Student: An isoleucine on a strand of the target offers a binder both backbone hydrogen bonds and a hydrophobic side chain. The target is an OmpA family protein from Aquisalimonas sp. 2447, and the binder is a nanobody.

Target: MPPHEPLLGKLARALEAVEGRIVVAGHTDSQAIRTTRFPSNWHLSLERANSVARQLDERASLSGRLLPEGRGATEPVAGNDTAEGRARNRRVTIEIRTQ

Starting nanobody: EVQLVESGGGLVQPGGSLRLSCAASGRTISTYVLAWFRQAPGQEREFVAGITPDGNIILYADSVRGRFTNSRDNSKNTLYLQMNSLRAEDTAVYYCAAGRGFPDLGRVPEDDYDYWGQGTLVTVSS

Modelled complex:
Amino acid sequence: MPPHEPLLGKLARALEAVEGRIVVAGHTDSQAIRTTRFPSNWHLSLERANSVARQLDERASLSGRLLPEGRGATEPVAGNDTAEGRARNRRVTIEIRTQ
Amino acid sequence: EVQLVESGGGLVQPGGSLRLSCAASGRTISTYVLAWFRQAPGQEREFVAGITPDGNIILYADSVRGRFTNSRDNSKNTLYLQMNSLRAEDTAVYYCAAGRGFPDLGRVPEDDYDYWGQGTLVTVSS
Repeated sequence: MPPHEPLLGKLARALEAVEGRIVVAGHTDSQAIRTTRFPSNWHLSLERANSVARQLDERASLSGRLLPEGRGATEPVAGNDTAEGRARNRRVTIEIRTQ
Repeated sequence: EVQLVESGGGLVQPGGSLRLSCAASGRTISTYVLAWFRQAPGQEREFVAGITPDGNIILYADSVRGRFTNSRDNSKNTLYLQMNSLRAEDTAVYYCAAGRGFPDLGRVPEDDYDYWGQGTLVTVSS
């Protein structure tokens, strides 16, 4: 299996075939975070989204179509009461938005 | 060798919800991109959602964004699709697939997916 960076390249090229905007949404688990760098889960989730968007933009011609968003802990996919569920919630989703 | 088996399909009214599961047996699928595809009668198979091996990046087709949630549990070798706010146009046979990357979203080149399930039927009808 190739390293994580080649997979991002494949994803970026797949997205080149799509028109419209591409929402890159970051998500956290429900544990409250408050640090100097990330005052809230929303700030952390936005930085997660920005990081993925920058990596995609470096690998394909997607400038101007990437919309990073922070969603904090508002959209869990698993329970937050276990470490395994929290790990699944810490993710980035990419959502195609047509014109 | 990996065998993929979908479950959870059925008949549901518009606006309803279903949860699909795809269980893998044989070898672990933790190193694969896992994806859902669907095929309605008379149409080509289309990409629905895909998720990276570590579960950290999930891609959704425009037709399902905001309504479907794709997730994986590598410890159970299982992929899930939670489908909410279902519409008649979601009626299709849904397939689980494991492969090396994400497909071209405007076209569905199935060559990148090594393993496919046999499908589960979802019917959205009043």

How do they meet?

Tutor: Structures and binding effects here are all computed, with no experimental measurements. Numbering runs sequentially along each chain. That isoleucine is target Ile94, whose strand pairs with the nanobody's CDR2 and adjoining framework. From CDR3, Phe102 and Leu105 reach a neighboring target helix.

Student: What does G55Y/I57F/I58L/F102W do?

Tutor: It comes out far behind the starting design in the prediction. Originally, binder Ile57 touches target Ile94, Ile58 pairs with the target strand, Gly55 grazes target Arg91, and Phe102 rests on target Leu11. The mutant cannot be placed reliably. Added bulk may crowd the interface, but no single mutation can be blamed.

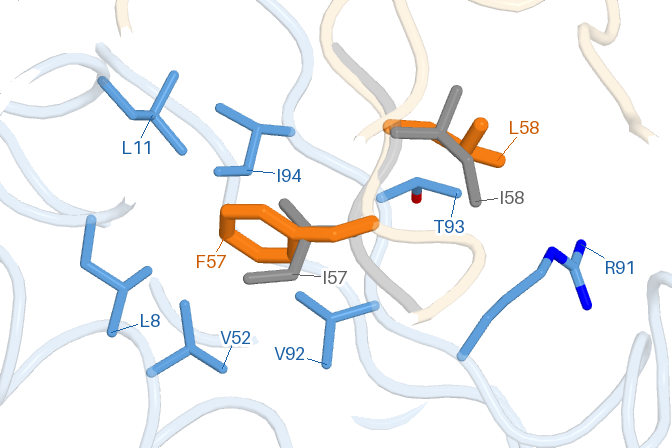
I57F/I58L is laid onto the earlier pose near target Leu11 and Arg91 to Ile94, with old side chains gray, new ones orange and target residues blue. Here and below, any dashes link polar atoms that lie close in one sampled model; a bond that most other predictions lack is treated as absent in the text.

Student: And T31I/I58V/F102Y/P103I?

Tutor: Predicted binding is greatly reduced. Besides altering binder positions 58 and 102, it replaces Thr31, which meets target Met1, and Pro103, which brushes target Ala14. Without a dependable pose, the new contacts are unknown.

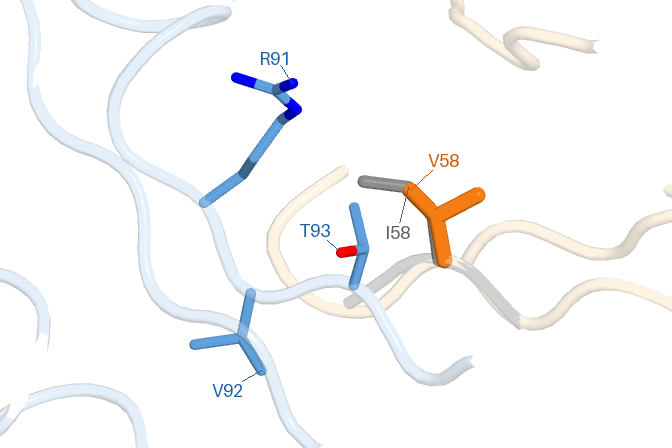
I58V is overlaid on the earlier pose beside target Arg91, Val92 and Thr93.

Student: How about I57V/I58L/R100Y/L105I?

Tutor: This is predicted to be severely damaging. Binder Leu105 starts against target Val18 and Ile96, while binder Arg100 skims target Leu7 and Lys10. No trustworthy arrangement emerges afterward. The aliphatic swaps preserve hydrophobicity, so shape may matter, though R100Y could also be responsible.

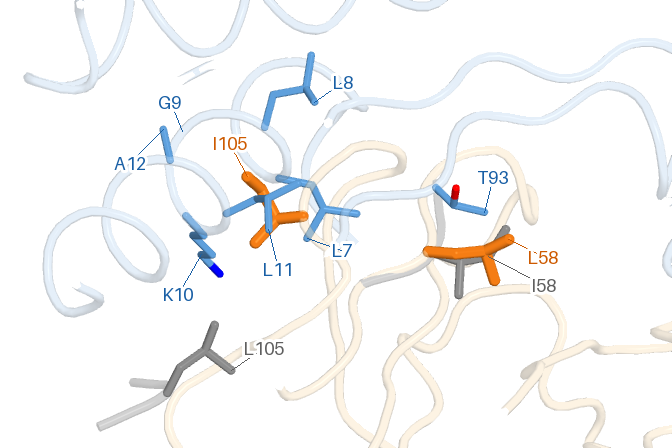
I58L/L105I is laid onto the earlier pose, with target Leu7 to Ala12 and Thr93.

Student: What about D111S, in CDR3?

Tutor: It comes out behind in the prediction. A negative charge disappears, but neither side chain touches the target consistently, so contacts don't explain the loss.

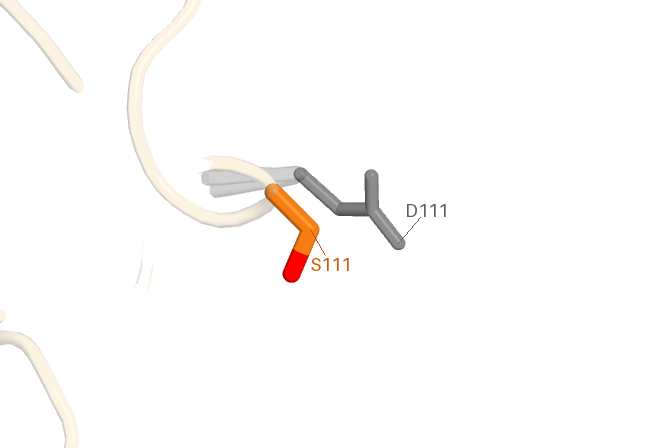
D111S is shown with no target residue close enough to draw.

Student: And F102Y alone?

Tutor: It is predicted to be strongly deleterious. Phenylalanine lies against target Leu11, whereas tyrosine leaves the docking uncertain. The only addition is a hydroxyl, which plausibly lacks a hydrogen-bond partner on this nonpolar patch.

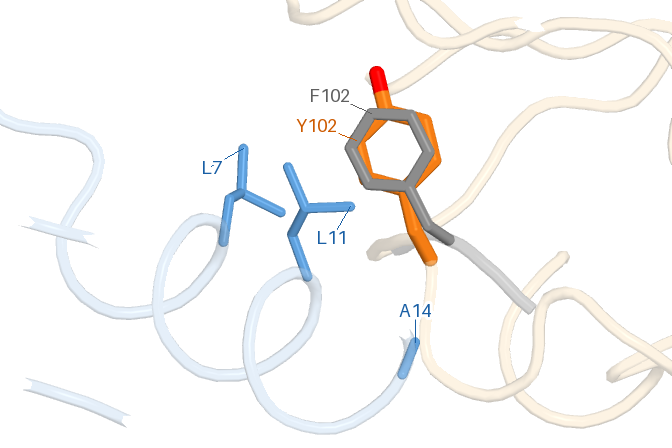
F102Y appears beside target Leu7, Leu11 and Ala14.

Student: What happens with T52L, in CDR2?

Tutor: Predicted binding is greatly improved, and this mutant becomes the current lead. Threonine only grazes target Leu7, and the larger, more hydrophobic leucine has no persistent target contact. It might stabilize the loop, but the contacts don't account for the gain.

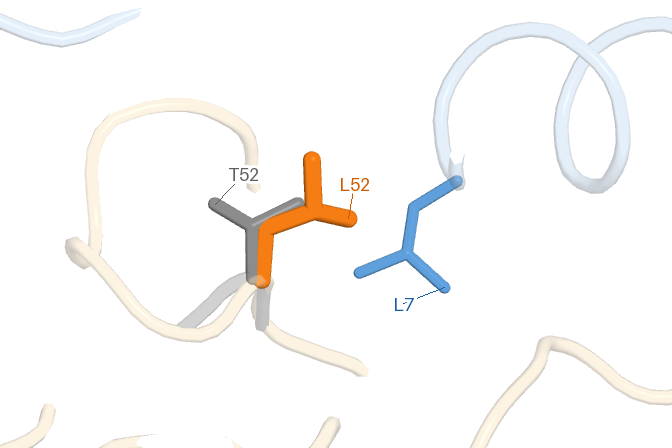
T52L is shown with target Leu7.

Student: What does adding G55F do?

Tutor: The mutant falls far behind the current lead in the prediction. Glycine scarcely meets target Arg91, while phenylalanine reaches target Val52 and Gln55. However, binder Leu59, Tyr60 and Asp62 lose contacts with target Ile96, including a backbone hydrogen bond, and binder Arg19 approaches the likewise positive target Arg88. Accommodating the ring may pry open the far end of the strand pairing.

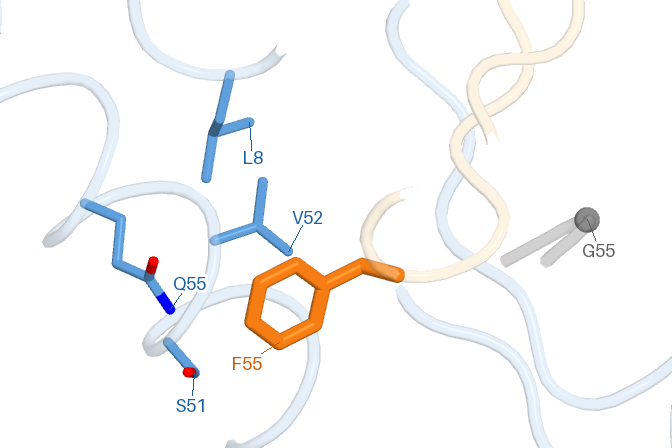
G55F is shown with the old binder laid onto the new pose, near target Leu8, Ser51, Val52 and Gln55.

Student: And F102R?

Tutor: Predicted binding is sharply reduced. The ring against target Leu11 gives way to a charged group, and no reliable pose remains. As with tyrosine, burying polarity here is probably costly.

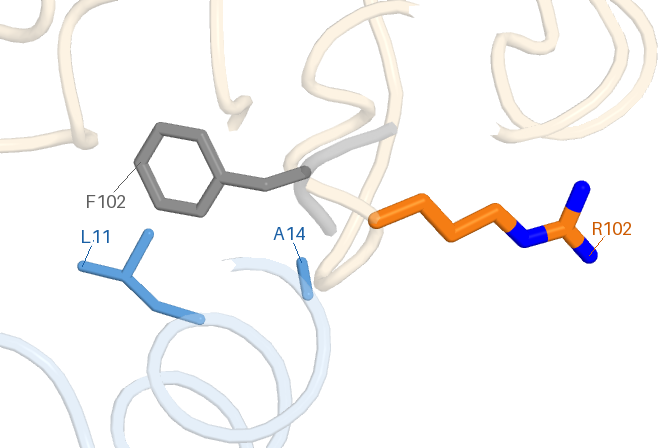
F102R appears with target Leu11 and Ala14.

Student: How does P53M, in CDR2, fare?

Tutor: It is predicted to be highly damaging. Proline sits against target Leu7, but methionine finds no steady partner. Binder Asn56 gains a hydrogen bond to the backbone of target Arg90, yet binder Arg65 loses one to target Ile96, and binder Asp62 stops packing against target Thr98. Proline's rigidity may help shape the loop.

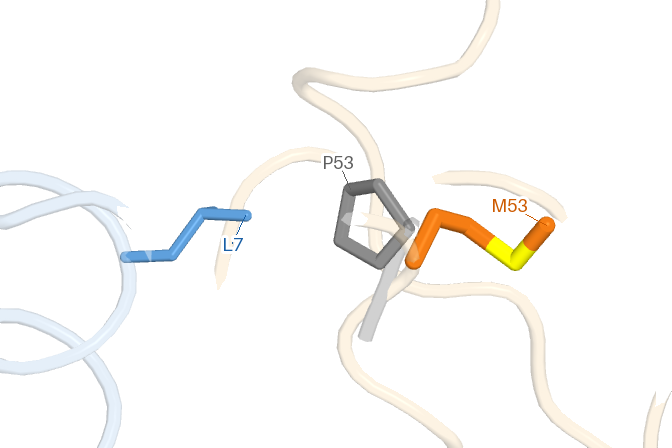
P53M is drawn with target Leu7.

Student: What about N56F/G106S/P109I/D112K?

Tutor: This combination is predicted to be beneficial and joins T52L in the current lead. Binder Phe56 keeps asparagine's backbone hydrogen bond with target Val92 and adds packing against target His4, Arg48, Arg90, Arg91 and Val92. Aromatic rings can lie favorably against arginine and histidine. Binder Leu52 now meets target His4 and Leu7, and binder Asp54 meets target Pro3, although binder Val33, Ile57 and Ile58 give up some packing. The mutated CDR3 positions have no steady target contact before or after, so Phe56 is a plausible contributor, but its effect isn't isolated.

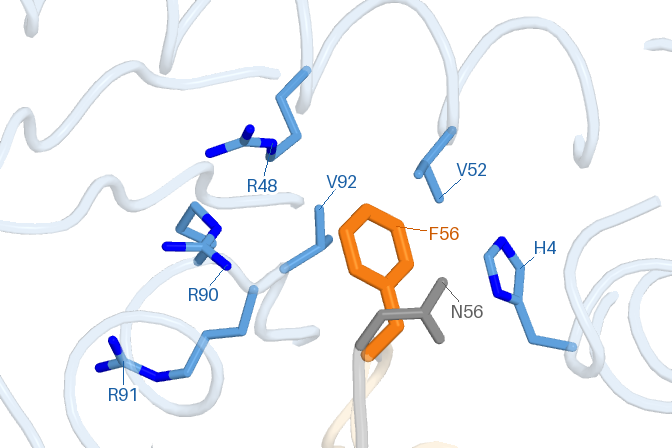
N56F is shown among target His4, Arg48, Val52, Arg90, Arg91 and Val92.

Student: And L59N, in CDR2?

Tutor: It lands far behind in the prediction. Leucine bridges target Leu11 on the helix and Ile94 on the strand. With asparagine the placement is uncertain, probably because a polar amide cannot replace that hydrophobic bridge.

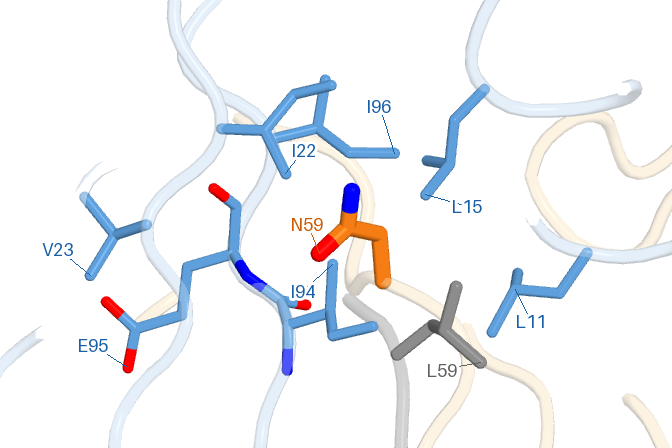
L59N is overlaid on the earlier pose near target Leu11, Leu15, Ile94 and Ile96.

Student: What does P53L do?

Tutor: Predicted binding is reduced. Leucine keeps the contact with target Leu7, and binder Phe56 gains target Val52. But binder Leu52 slips off target His4, and binder Asp54 loses its hydrogen bond to that histidine and its packing against target Pro3. This again suggests that proline positions its neighbors.

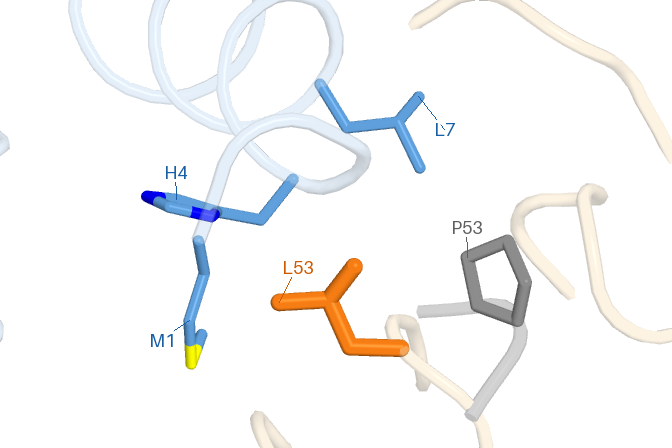
P53L appears with target Met1, His4 and Leu7.

Student: What about the reversions L52T/F56N/S106G/I109P?

Tutor: Together they are predicted to be strongly deleterious. The leucine and phenylalanine around target His4 are gone, and the complex has no convincing arrangement. Only D112K still differs from the start, so that mutation seems insufficient by itself.

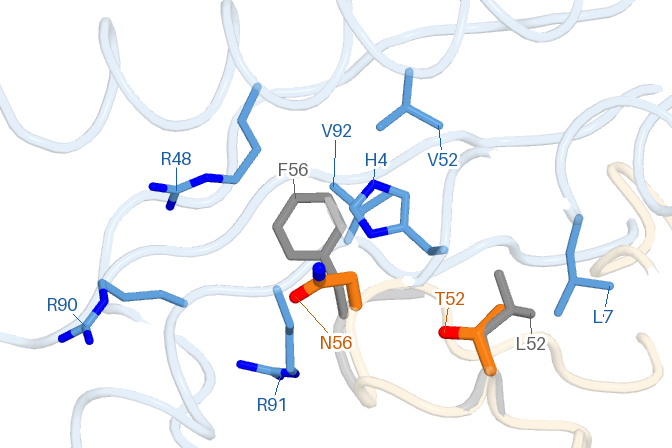
F56N/L52T is laid onto the earlier pose near target His4, Leu7, Arg48 and Arg90 to Val92.

Student: And L52I/L59E/G101Y/P103A?

Tutor: Predicted binding is greatly reduced. In the current lead, binder Leu52 and Leu59 are well packed, while Gly101 and Pro103 merely brush target Lys10 and Ala14. The mutant's contacts are unresolved. Glutamate facing target Leu11 and Ile94 is a reasonable suspect given L59N, but the other mutations may contribute.

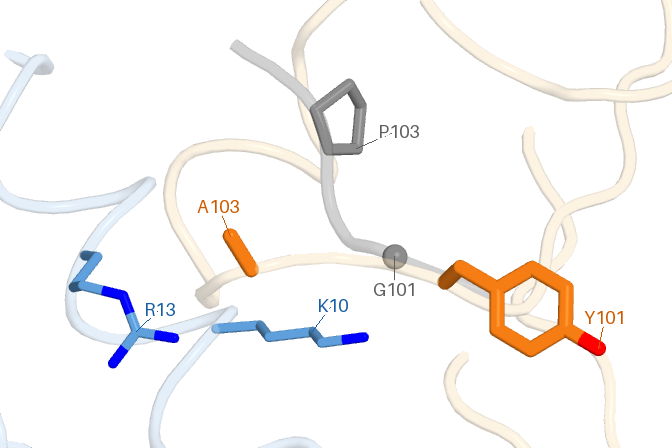
G101Y/P103A is overlaid on the earlier pose beside target Lys10 and Arg13.

Student: How about D54T/G55Y/I57Y/L105I?

Tutor: It is predicted to be very damaging. Beforehand, binder Asp54 hydrogen-bonds to target His4, Ile57 nestles among target His4, Leu11 and Ile94, and Leu105 covers target Ala14, Leu15 and Val18. Afterward, no pose is dependable. The tyrosines may overcrowd CDR2, though these effects cannot be separated.

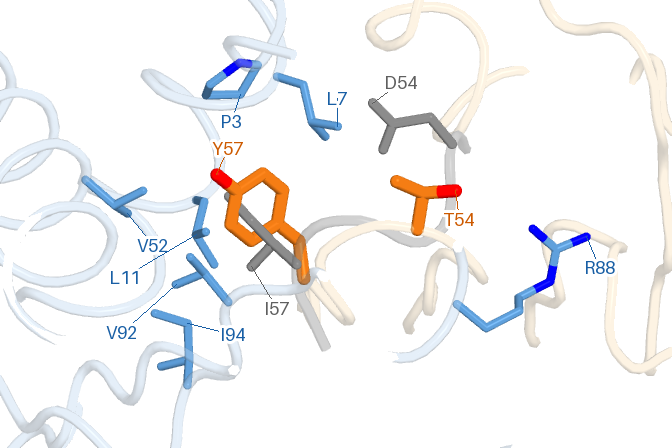
I57Y/D54T is shown with target Pro3, Leu7, Leu11, Val92 and Ile94.

Student: And F102V?

Tutor: It is predicted to be roughly neutral, and the current lead keeps phenylalanine. Valine retains target Lys10 and Leu11 and trades Ala14 for Leu7, while binder Phe56 gains target Val52. Taken with tyrosine and arginine, this suggests that nonpolar character matters more here than an aromatic ring.

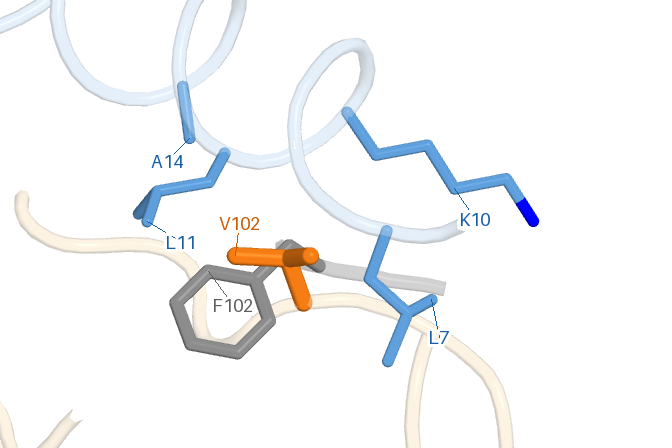
F102V appears beside target Leu7, Lys10, Leu11 and Ala14.

Student: Which design is best overall?

Tutor: T52L/N56F/G106S/P109I/D112K comes out far ahead of the start in the prediction, with a confidently modelled interface.

Final nanobody: EVQLVESGGGLVQPGGSLRLSCAASGRTISTYVLAWFRQAPGQEREFVAGILPDGFIILYADSVRGRFTNSRDNSKNTLYLQMNSLRAEDTAVYYCAAGRGFPDLSRVIEDKYDYWGQGTLVTVSS

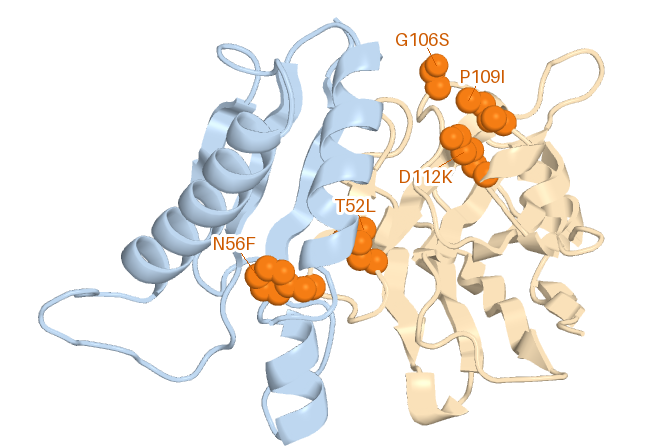
The whole final complex shows the target in pale blue and the binder in pale orange, with side chains that differ from the start as orange spheres.

Student: So what does this target want from a binder?

Tutor: The predictions favor backbone pairing of binder residues 56, 58, 60 and 62 along target Val92, Ile94 and Ile96, with aliphatic binder Ile57 and Leu59 bridging to target Leu11. Along the target helix, they favor nonpolar cover from binder Leu105 and phenylalanine or valine at 102. In CDR2 they prefer leucine at 52, proline at 53 and glycine at 55. Phe56 against the target's arginines also looks favorable, though its support comes only from combined mutations. They argue against polar or charged side chains at binder positions 59 and 102, a bulky ring at 55, and new contacts gained at the expense of the strand pairing.